A binder for this site on a signal transducing protein from Bacillota faces a mixed chemical problem. Helical turns expose greasy side chains right beside charged ones, and a neighboring strand and loop offer backbone groups for hydrogen bonding. A nanobody has to cover the nonpolar parts without stranding the polar ones.

Target sequence: MLKNLIKNLLQAKWEIVFSTQNIEKYAKVKGKLLNNKIKIKTEMCSSGGGQGGGYGFATTYHILVRSEDIHKANEAIHSIC

Starting nanobody: QLQLVESGGGLVQPGGSLRLSCEASGFTFSGYDQYWYRQAPGKQRELVAFITYSGNTAYADSVKGRFTISRDNAKNTVYLQMNSLRPEDTAIYYCVTEISGPDGNTLYWGKGTPVTVSS

Predicted structure:
């Protein structure tokens, strides 16, 4: 029970800051965040599978940062600093 | 414990080719994304190529059509085939593994292999 509460708090602290179906943008944004020493997590989500005959068409790439890093991450992604 | 060992760098003339290798040990290689980064003197490290654990690839605009990243999970190795090399490709090339963990993903960097493209 306590483990589940702590896990939920940890999961609630990770927020999506960038989502794309373009693997090149995914790799570039990850590089910008990591070069700014921002902790990230990543997820790949595929919907439907096989639609359009290609697996890459349905894949969405998510980059998550901790809630306290949202503003810093947005600055890094948009080249404000 | 975790090790990344790059090889294949060297001196090559413009228009030439090199194949970099990075042999990994100390972790389950097939489960993680792999990168090649490079750093030229006086510049920041920049992404060159990226390959996901499932084999999807991405490249920096400056190397598209000339460089190819690939992986051989049976040999715990990631490769970078570099064709049509230019002097601006001169850099130290780093193999990088991204490992997921409870506090976020961590990058582990190899020691680098130097590549010089010069007449």
């Amino acid at each position: 029970m306590l483990k589940n509460l702590i896990k939920n708090l940890l999961q609630a602290k990770w927020e999506i800051v960038f989502s794309t179906q373009n693997i090149e943008k995914y790799a570039k944004v990850k590089g910008k965040l990591l070069n700014n020493k921002i902790k990230i997590k990543t997820e790949m989500c595929s919907s439907g599978g096989g639609q359009g005959g290609g697996y890459g068409f349905a894949t969405t790439y998510h980059i998550l940062v901790r809630s306290e890093d949202i503003h810093k991450a947005n600055e890094a992604i948009h080249s404000i600093c | 414990q975790l090790q990344l060992v790059e090889s294949g760098g060297g001196l090559v003339q413009p228009g030439g080719s090199l194949r970099l290798s990075c042999e990994a040990s100390g972790f389950t290689f097939s489960g993680y994304d792999q990168y090649w980064y490079r750093q030229a003197p006086g510049k920041q490290r920049e992404l060159v190529a990226f390959i996901t654990y499932s084999g999807n690839t991405a490249y920096a605009d400056s190397v598209k059509g000339r460089f190819t990243i690939s992986r051989d999970n049976a040999k715990n190795t990631v490769y970078l085939q570099m064709n049509s090399l230019r002097p601006e490709d001169t850099a130290i090339y780093y193999c990088v593994t991204e490992i997921s963990g409870p506090d976020g993903n961590t990058l582990y960097w190899g020691k680098g292999t130097p590549v010089t493209v010069s007449s």

Nothing here is measured in a lab: every structure and outcome is computed by a predictive model. Numbering runs sequentially along each chain rather than following an antibody scheme.

At the start, the nanobody's Asp33, Tyr35 and Glu98 surround target Lys30, while its Phe50 lies against the helix. This design is the current lead, and each trial builds on whichever design holds that place.

What happens when CDR3 changes asparagine 105 to glutamate and leucine 107 to isoleucine?

Prediction: The variant underperforms the current lead in silico. Binder Asn105 had hydrogen-bonded to target Ile40 and Thr42, and Leu107 had rested on target Leu34. The variant has no reliable pose, so its contacts are unknown.

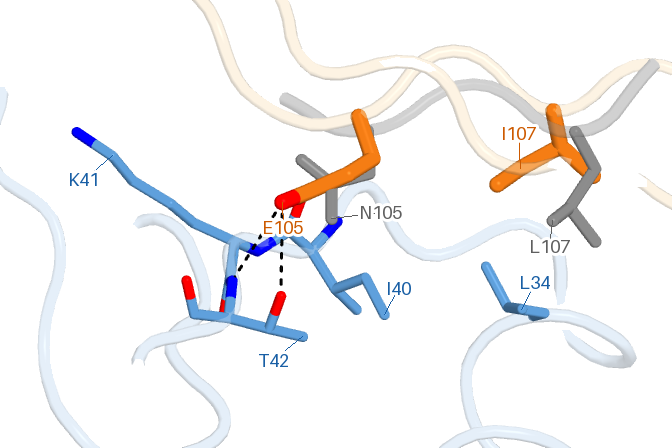
Asparagine 105 to glutamate and leucine 107 to isoleucine, with old side chains gray, new ones orange, and target Leu34, Ile40, Lys41 and Thr42 blue. Dashes in these pictures mark polar contacts in a single prediction; the discussion ignores those that don't recur across predictions.

What about tyrosine 35 to arginine in CDR1, with glycine 104 to asparagine and leucine 107 to asparagine in CDR3?

Prediction: Predicted affinity falls. The pose is uncertain, but arginine might repel target Lys30 where tyrosine made a hydrogen bond, and Asn107 offers target Leu34 less nonpolar surface. Binder Gly104 had only grazed the target.

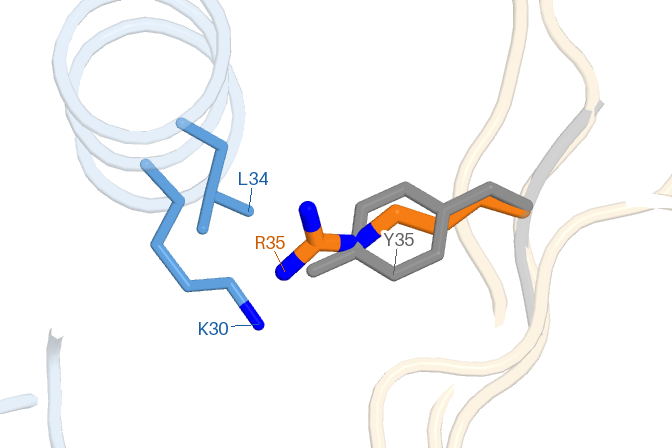
Tyrosine 35 to arginine, overlaid on the earlier pose, with target Lys30 and Leu34.

How do alanine 58 to serine in CDR2, asparagine 105 to phenylalanine and leucine 107 to glutamine fare?

Prediction: They are predicted to weaken binding, and no clear pose emerges. Binder Ala58 had contacted target Ile23 and Glu24. Making positions 58 and 107 polar may hurt packing, while phenylalanine cannot supply asparagine's hydrogen bond to target Thr42.

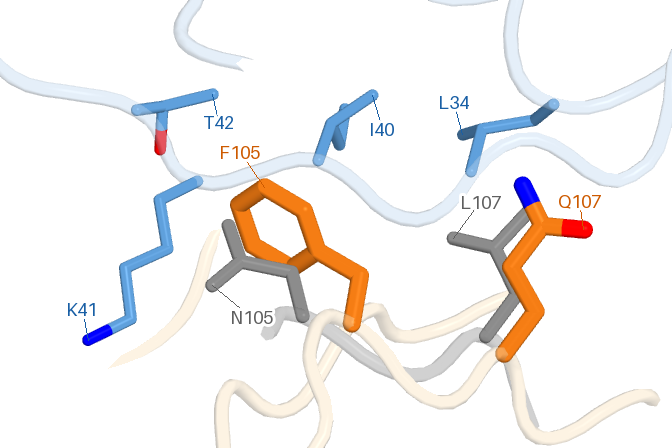
Asparagine 105 to phenylalanine and leucine 107 to glutamine, overlaid on the earlier pose, with target Leu34, Ile40 and Thr42.

What if CDR1 changes aspartate 33 to glutamate and tyrosine 35 to arginine?

Prediction: Predicted affinity is lower. Both original residues engaged target Lys30, and the new geometry is unresolved. Glutamate keeps the charge for a salt bridge, making the positive arginine the likelier culprit.

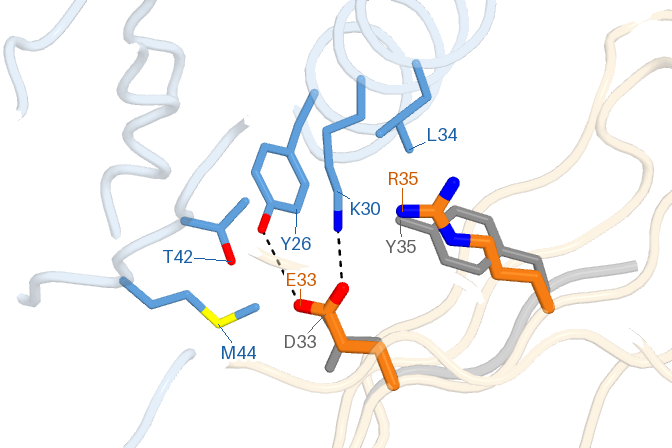
Aspartate 33 to glutamate and tyrosine 35 to arginine, with target Tyr26, Lys30 and Leu34.

What comes of threonine 57 to proline in CDR2, plus glycine 101 to threonine and aspartate 103 to serine in CDR3?

Prediction: Predicted binding is reduced. The old residues only brushed the target and the variant cannot be placed reliably, so contacts do not explain the loss. Altered loop flexibility is one possibility.

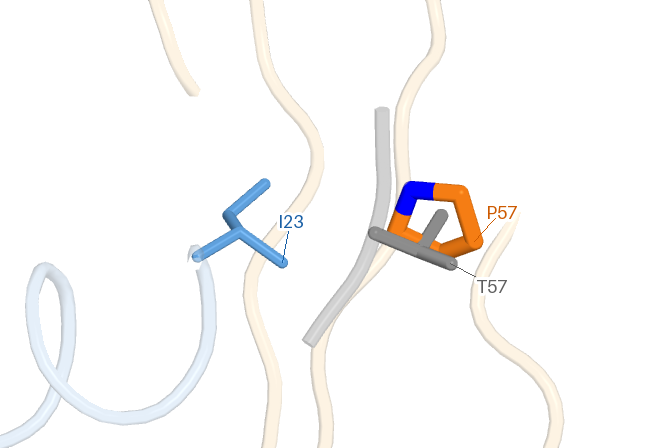
Threonine 57 to proline, overlaid on the earlier pose, with target Ile23.

How about asparagine 56 to glutamine in CDR2 with leucine 107 to lysine?

Prediction: This pair underperforms in silico, without a dependable pose. The longer amide may miss asparagine's hydrogen bond to target Tyr61, and lysine brings a charge to where leucine met the greasy target Leu34.

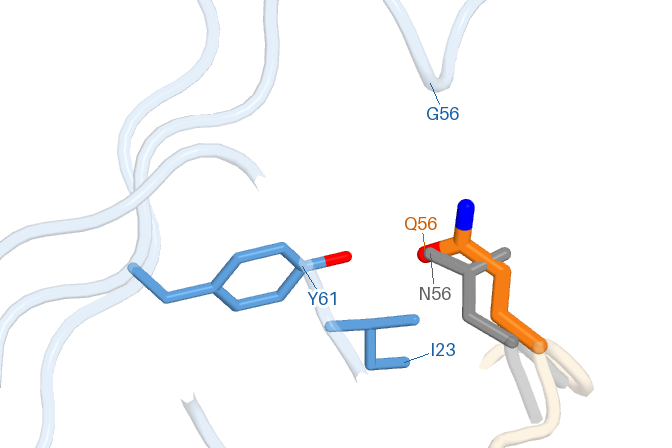
Asparagine 56 to glutamine, overlaid on the earlier pose, with target Ile23, Gly56 and Tyr61.

What do phenylalanine 50 to isoleucine in CDR2 and asparagine 105 to histidine do?

Prediction: Predicted affinity falls. Binder Phe50 had spanned target Ile23, Tyr26, Ala27 and Lys30, a patch that isoleucine may cover less well. With the pose unsettled and the hydrogen-bonding Asn105 also replaced, either mutation could be responsible.

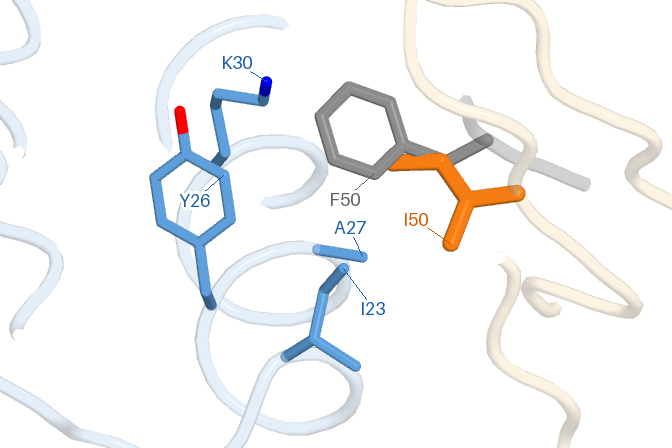
Phenylalanine 50 to isoleucine, with target Ile23, Tyr26, Ala27 and Lys30.

What follows from aspartate 33 to glutamine and alanine 58 to tyrosine?

Prediction: Predicted binding is essentially unchanged, and the current lead stays. Glutamine gives up the salt bridge to target Lys30, and tyrosine adds bulk where alanine met target Ile23 and Glu24. The effects might offset each other, but there is no trustworthy pose to check.

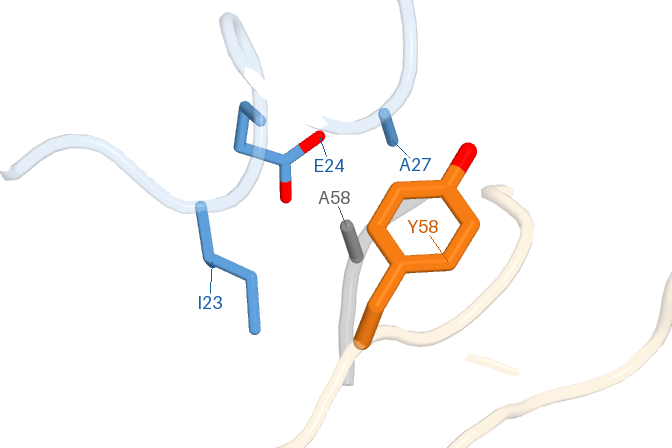
Alanine 58 to tyrosine, with target Ile23, Glu24 and Ala27.

How does a trial of tyrosine 35 to phenylalanine, phenylalanine 50 to tyrosine and alanine 58 to glycine turn out?

Prediction: Predicted affinity is lower. The mutations remove the hydroxyl that bonded to target Lys30, add one to a snugly packed ring, and delete the methyl beside target Ile23. Any could matter, and the new contacts are uncertain.

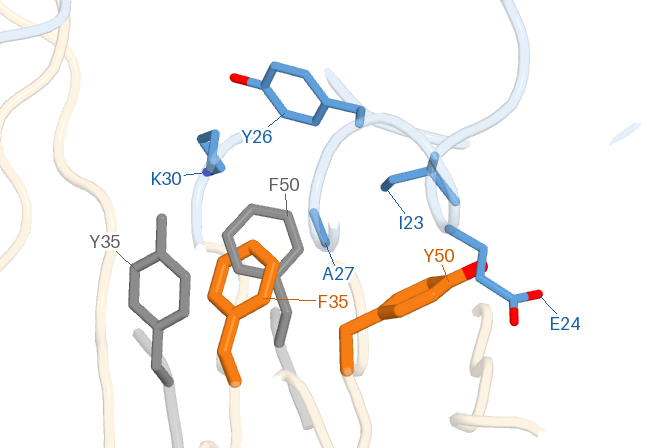
Phenylalanine 50 to tyrosine and tyrosine 35 to phenylalanine, with target Ile23, Tyr26, Ala27 and Lys30.

What about phenylalanine 50 to serine with aspartate 103 to glycine?

Prediction: The pair is predicted to weaken binding and yields no convincing pose. Binder Asp103 only skimmed target Trp14 and Lys39, so losing the ring against the helix is the more plausible cause.

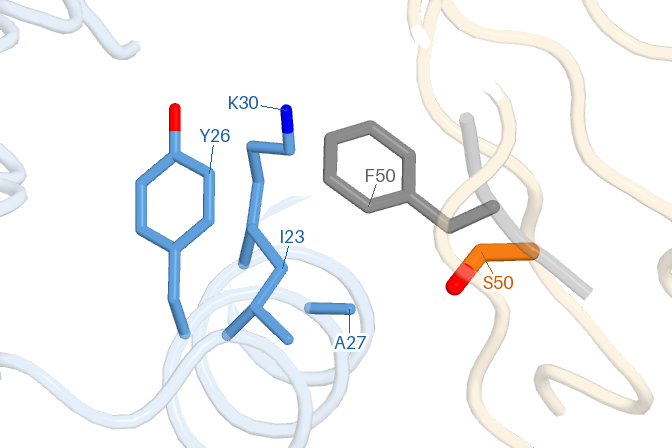
Phenylalanine 50 to serine, with target Ile23, Tyr26, Ala27 and Lys30.

What happens with tyrosine 32 to lysine and glutamine 34 to asparagine in CDR1, plus asparagine 56 to leucine?

Prediction: The variant outperforms the starting design in silico and becomes the current lead. Binder positions 32 and 34 make no lasting target contact before or after. Leu56 merely grazes target Tyr61, where asparagine made a hydrogen bond, and binder Asn105 loses its bond to target Thr42. These contacts do not account for the gain.

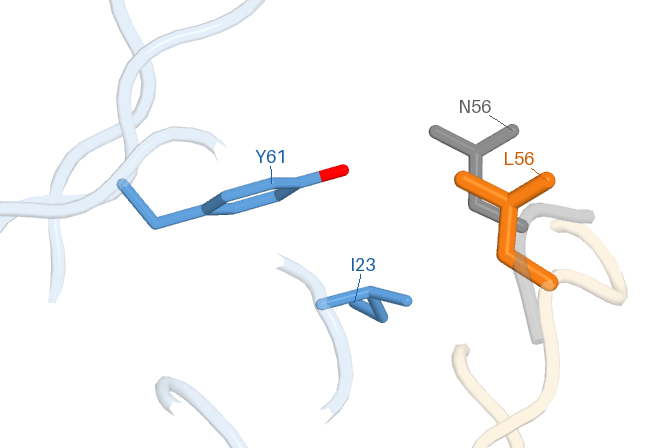
Asparagine 56 to leucine, with target Ile23 and Tyr61.

How do aspartate 33 to isoleucine and, in CDR2, tyrosine 53 to valine fare?

Prediction: Predicted affinity falls sharply. The variant cannot be placed with confidence, but isoleucine cannot form the salt bridge to target Lys30, and valine may fall short of target Met44, where the tyrosine rested.

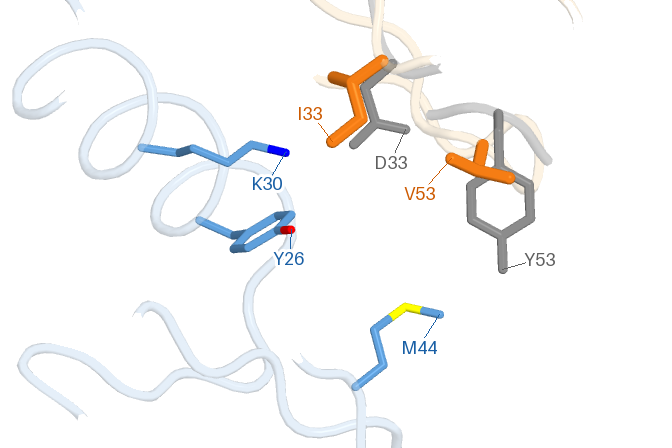
Aspartate 33 to isoleucine and tyrosine 53 to valine, overlaid on the earlier pose, with target Tyr26, Lys30 and Met44.

What if CDR2 changes threonine 52 to serine and serine 54 to lysine?

Prediction: Predicted affinity rises, and both mutations join the current lead. Binder position 52 loses a faint contact with target Ile23, and position 54 has no consistent partner either way, leaving the improvement unexplained.

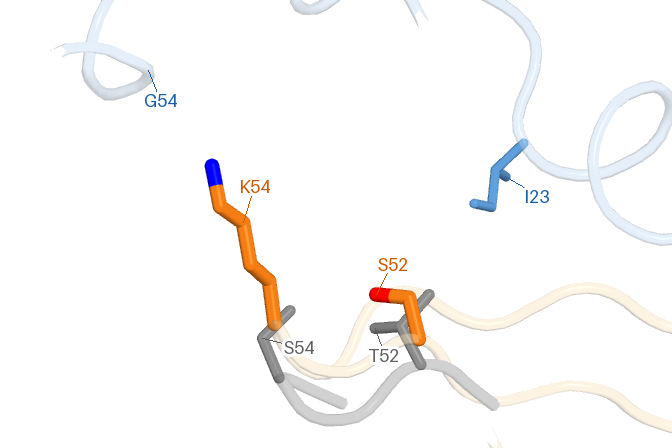
Threonine 52 to serine and serine 54 to lysine, with target Ile23 and Gly54.

What comes of pairing aspartate 33 to glutamate with leucine 107 to isoleucine?

Prediction: Predicted binding is improved, and both are kept. Binder Glu33 retains the salt bridge to target Lys30 and adds a hydrogen bond to target Tyr26, plausibly through its longer reach. Ile107 still sits against target Leu34. Binder Tyr35, Arg45 and Asp103 gain hydrogen bonds to target Lys30, Asn35 and Lys39 respectively, while binder Leu47 and Glu98 lose some packing. Both mutations appeared in earlier losing trials, so their company seems to matter.

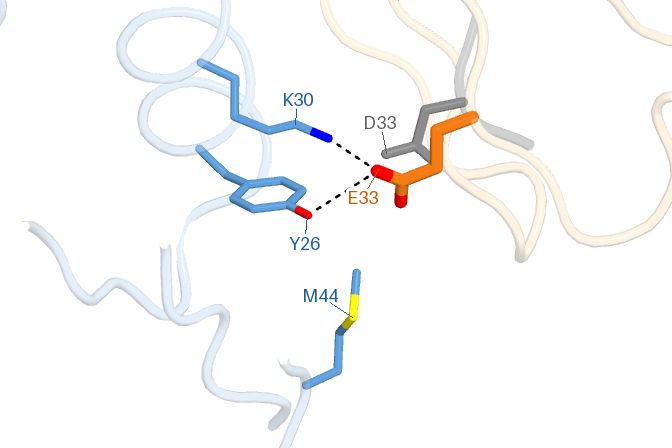
Aspartate 33 to glutamate, with target Tyr26, Lys30 and Met44.

How about tyrosine 35 to phenylalanine with glycine 55 to asparagine in CDR2?

Prediction: Predicted binding is about the same, so neither is adopted. Binder Phe35 trades the hydrogen bond to target Lys30 for packing against it, which may compensate, and still touches target Leu34. Position 55 has no stable contact. Binder Glu33 loses its bond to target Tyr26, and binder Asn105 its packing against target Lys41.

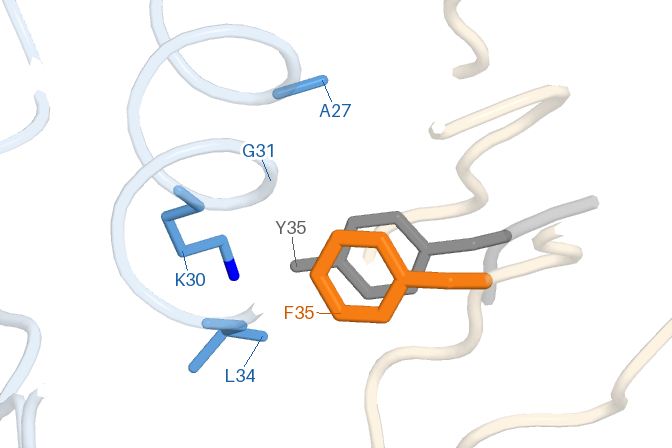
Tyrosine 35 to phenylalanine, with target Ala27, Lys30, Gly31 and Leu34.

What do lysine 54 to serine and isoleucine 107 to leucine do?

Prediction: These reversions underperform the current lead in silico. Position 54 still lacks a partner and Leu107 still meets target Leu34, but binder Asp103 and Asn105 lose contacts with target Lys39 and Lys41 respectively. Isoleucine may position CDR3 better, though this trial does not isolate it.

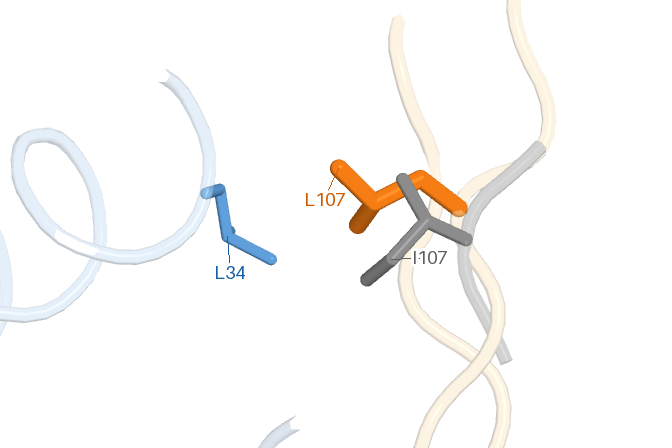
Isoleucine 107 to leucine, with target Leu34.

What follows from glycine 31 to serine in CDR1 and asparagine 105 to serine?

Prediction: The pair is predicted to strengthen binding and enters the current lead. Binder Ser105 keeps the backbone hydrogen bond to target Ile40, but sheds asparagine's packing and its bond to target Thr42, which had returned. Binder position 31 makes no regular contact. Elsewhere, binder Tyr35 gains packing against target Lys30, and binder Tyr37 against target Gly31 and Asn35. Perhaps a smaller residue at 105 lets the nanobody settle closer to the helix.

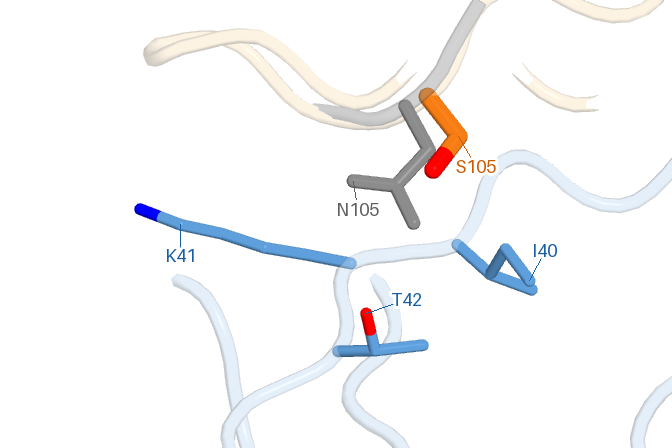
Asparagine 105 to serine, with target Ile40, Lys41 and Thr42.

What happens with glutamate 33 to aspartate and, in CDR3, threonine 106 to valine?

Prediction: Predicted affinity is lower, and the current lead stands. Binder Asp33 keeps the salt bridge to target Lys30 but loses the bond to target Tyr26, and binder Tyr35 and Tyr37 lose some packing. Position 106 has no persistent contact either way, so the shorter acid is the likelier cause.

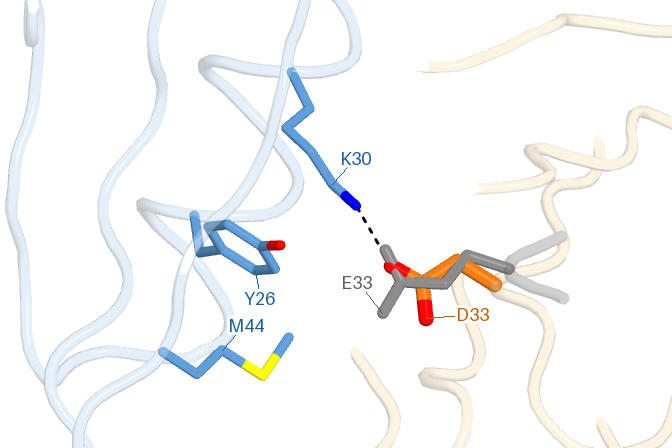
Glutamate 33 to aspartate, with target Tyr26, Lys30 and Met44.

The best design carries the new residues Ser31, Lys32, Glu33, Asn34, Ser52, Lys54, Leu56, Ser105 and Ile107. It far outperforms the start in silico, although its modelled interface is only moderately certain.

Final nanobody: QLQLVESGGGLVQPGGSLRLSCEASGFTFSSKENYWYRQAPGKQRELVAFISYKGLTAYADSVKGRFTISRDNAKNTVYLQMNSLRPEDTAIYYCVTEISGPDGSTIYWGKGTPVTVSS

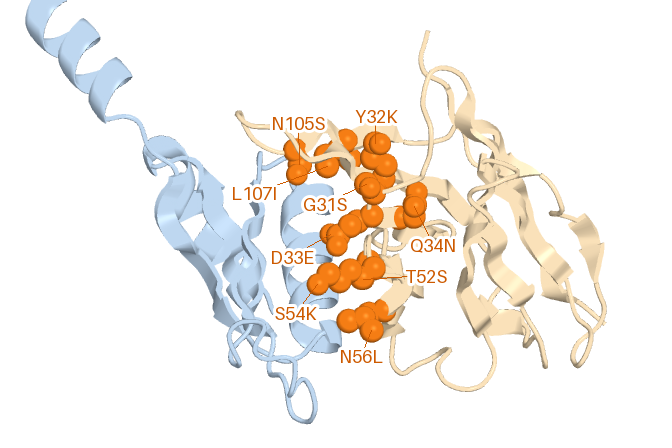
The whole final complex, with the target pale blue, the binder pale orange and side chains that differ from the start as orange spheres.

The predictions favor a binder that surrounds target Lys30 with acids at 33 and 98 and an aromatic ring at 35. Glutamate seems preferable at 33, where it also reaches target Tyr26. Nonpolar cover comes from binder Phe50 on the helix, Tyr53 on target Met44, Leu56 on target Ile23 and Ile107 on target Leu34.

Around that core, CDR3 positions 102, 103 and 105 form backbone hydrogen bonds with target Lys39 through Lys41, and a small serine suffices at 105. The framework contributes too, with Tyr37 and Arg45 at target Asn35 and Lys64 paired with target Glu24.

The predictions argue against arginine at 35, replacing Phe50, polar or charged residues at 107, and especially aliphatic replacements at 33 and 53 together. Because every trial combines mutations, each of these preferences remains an inference.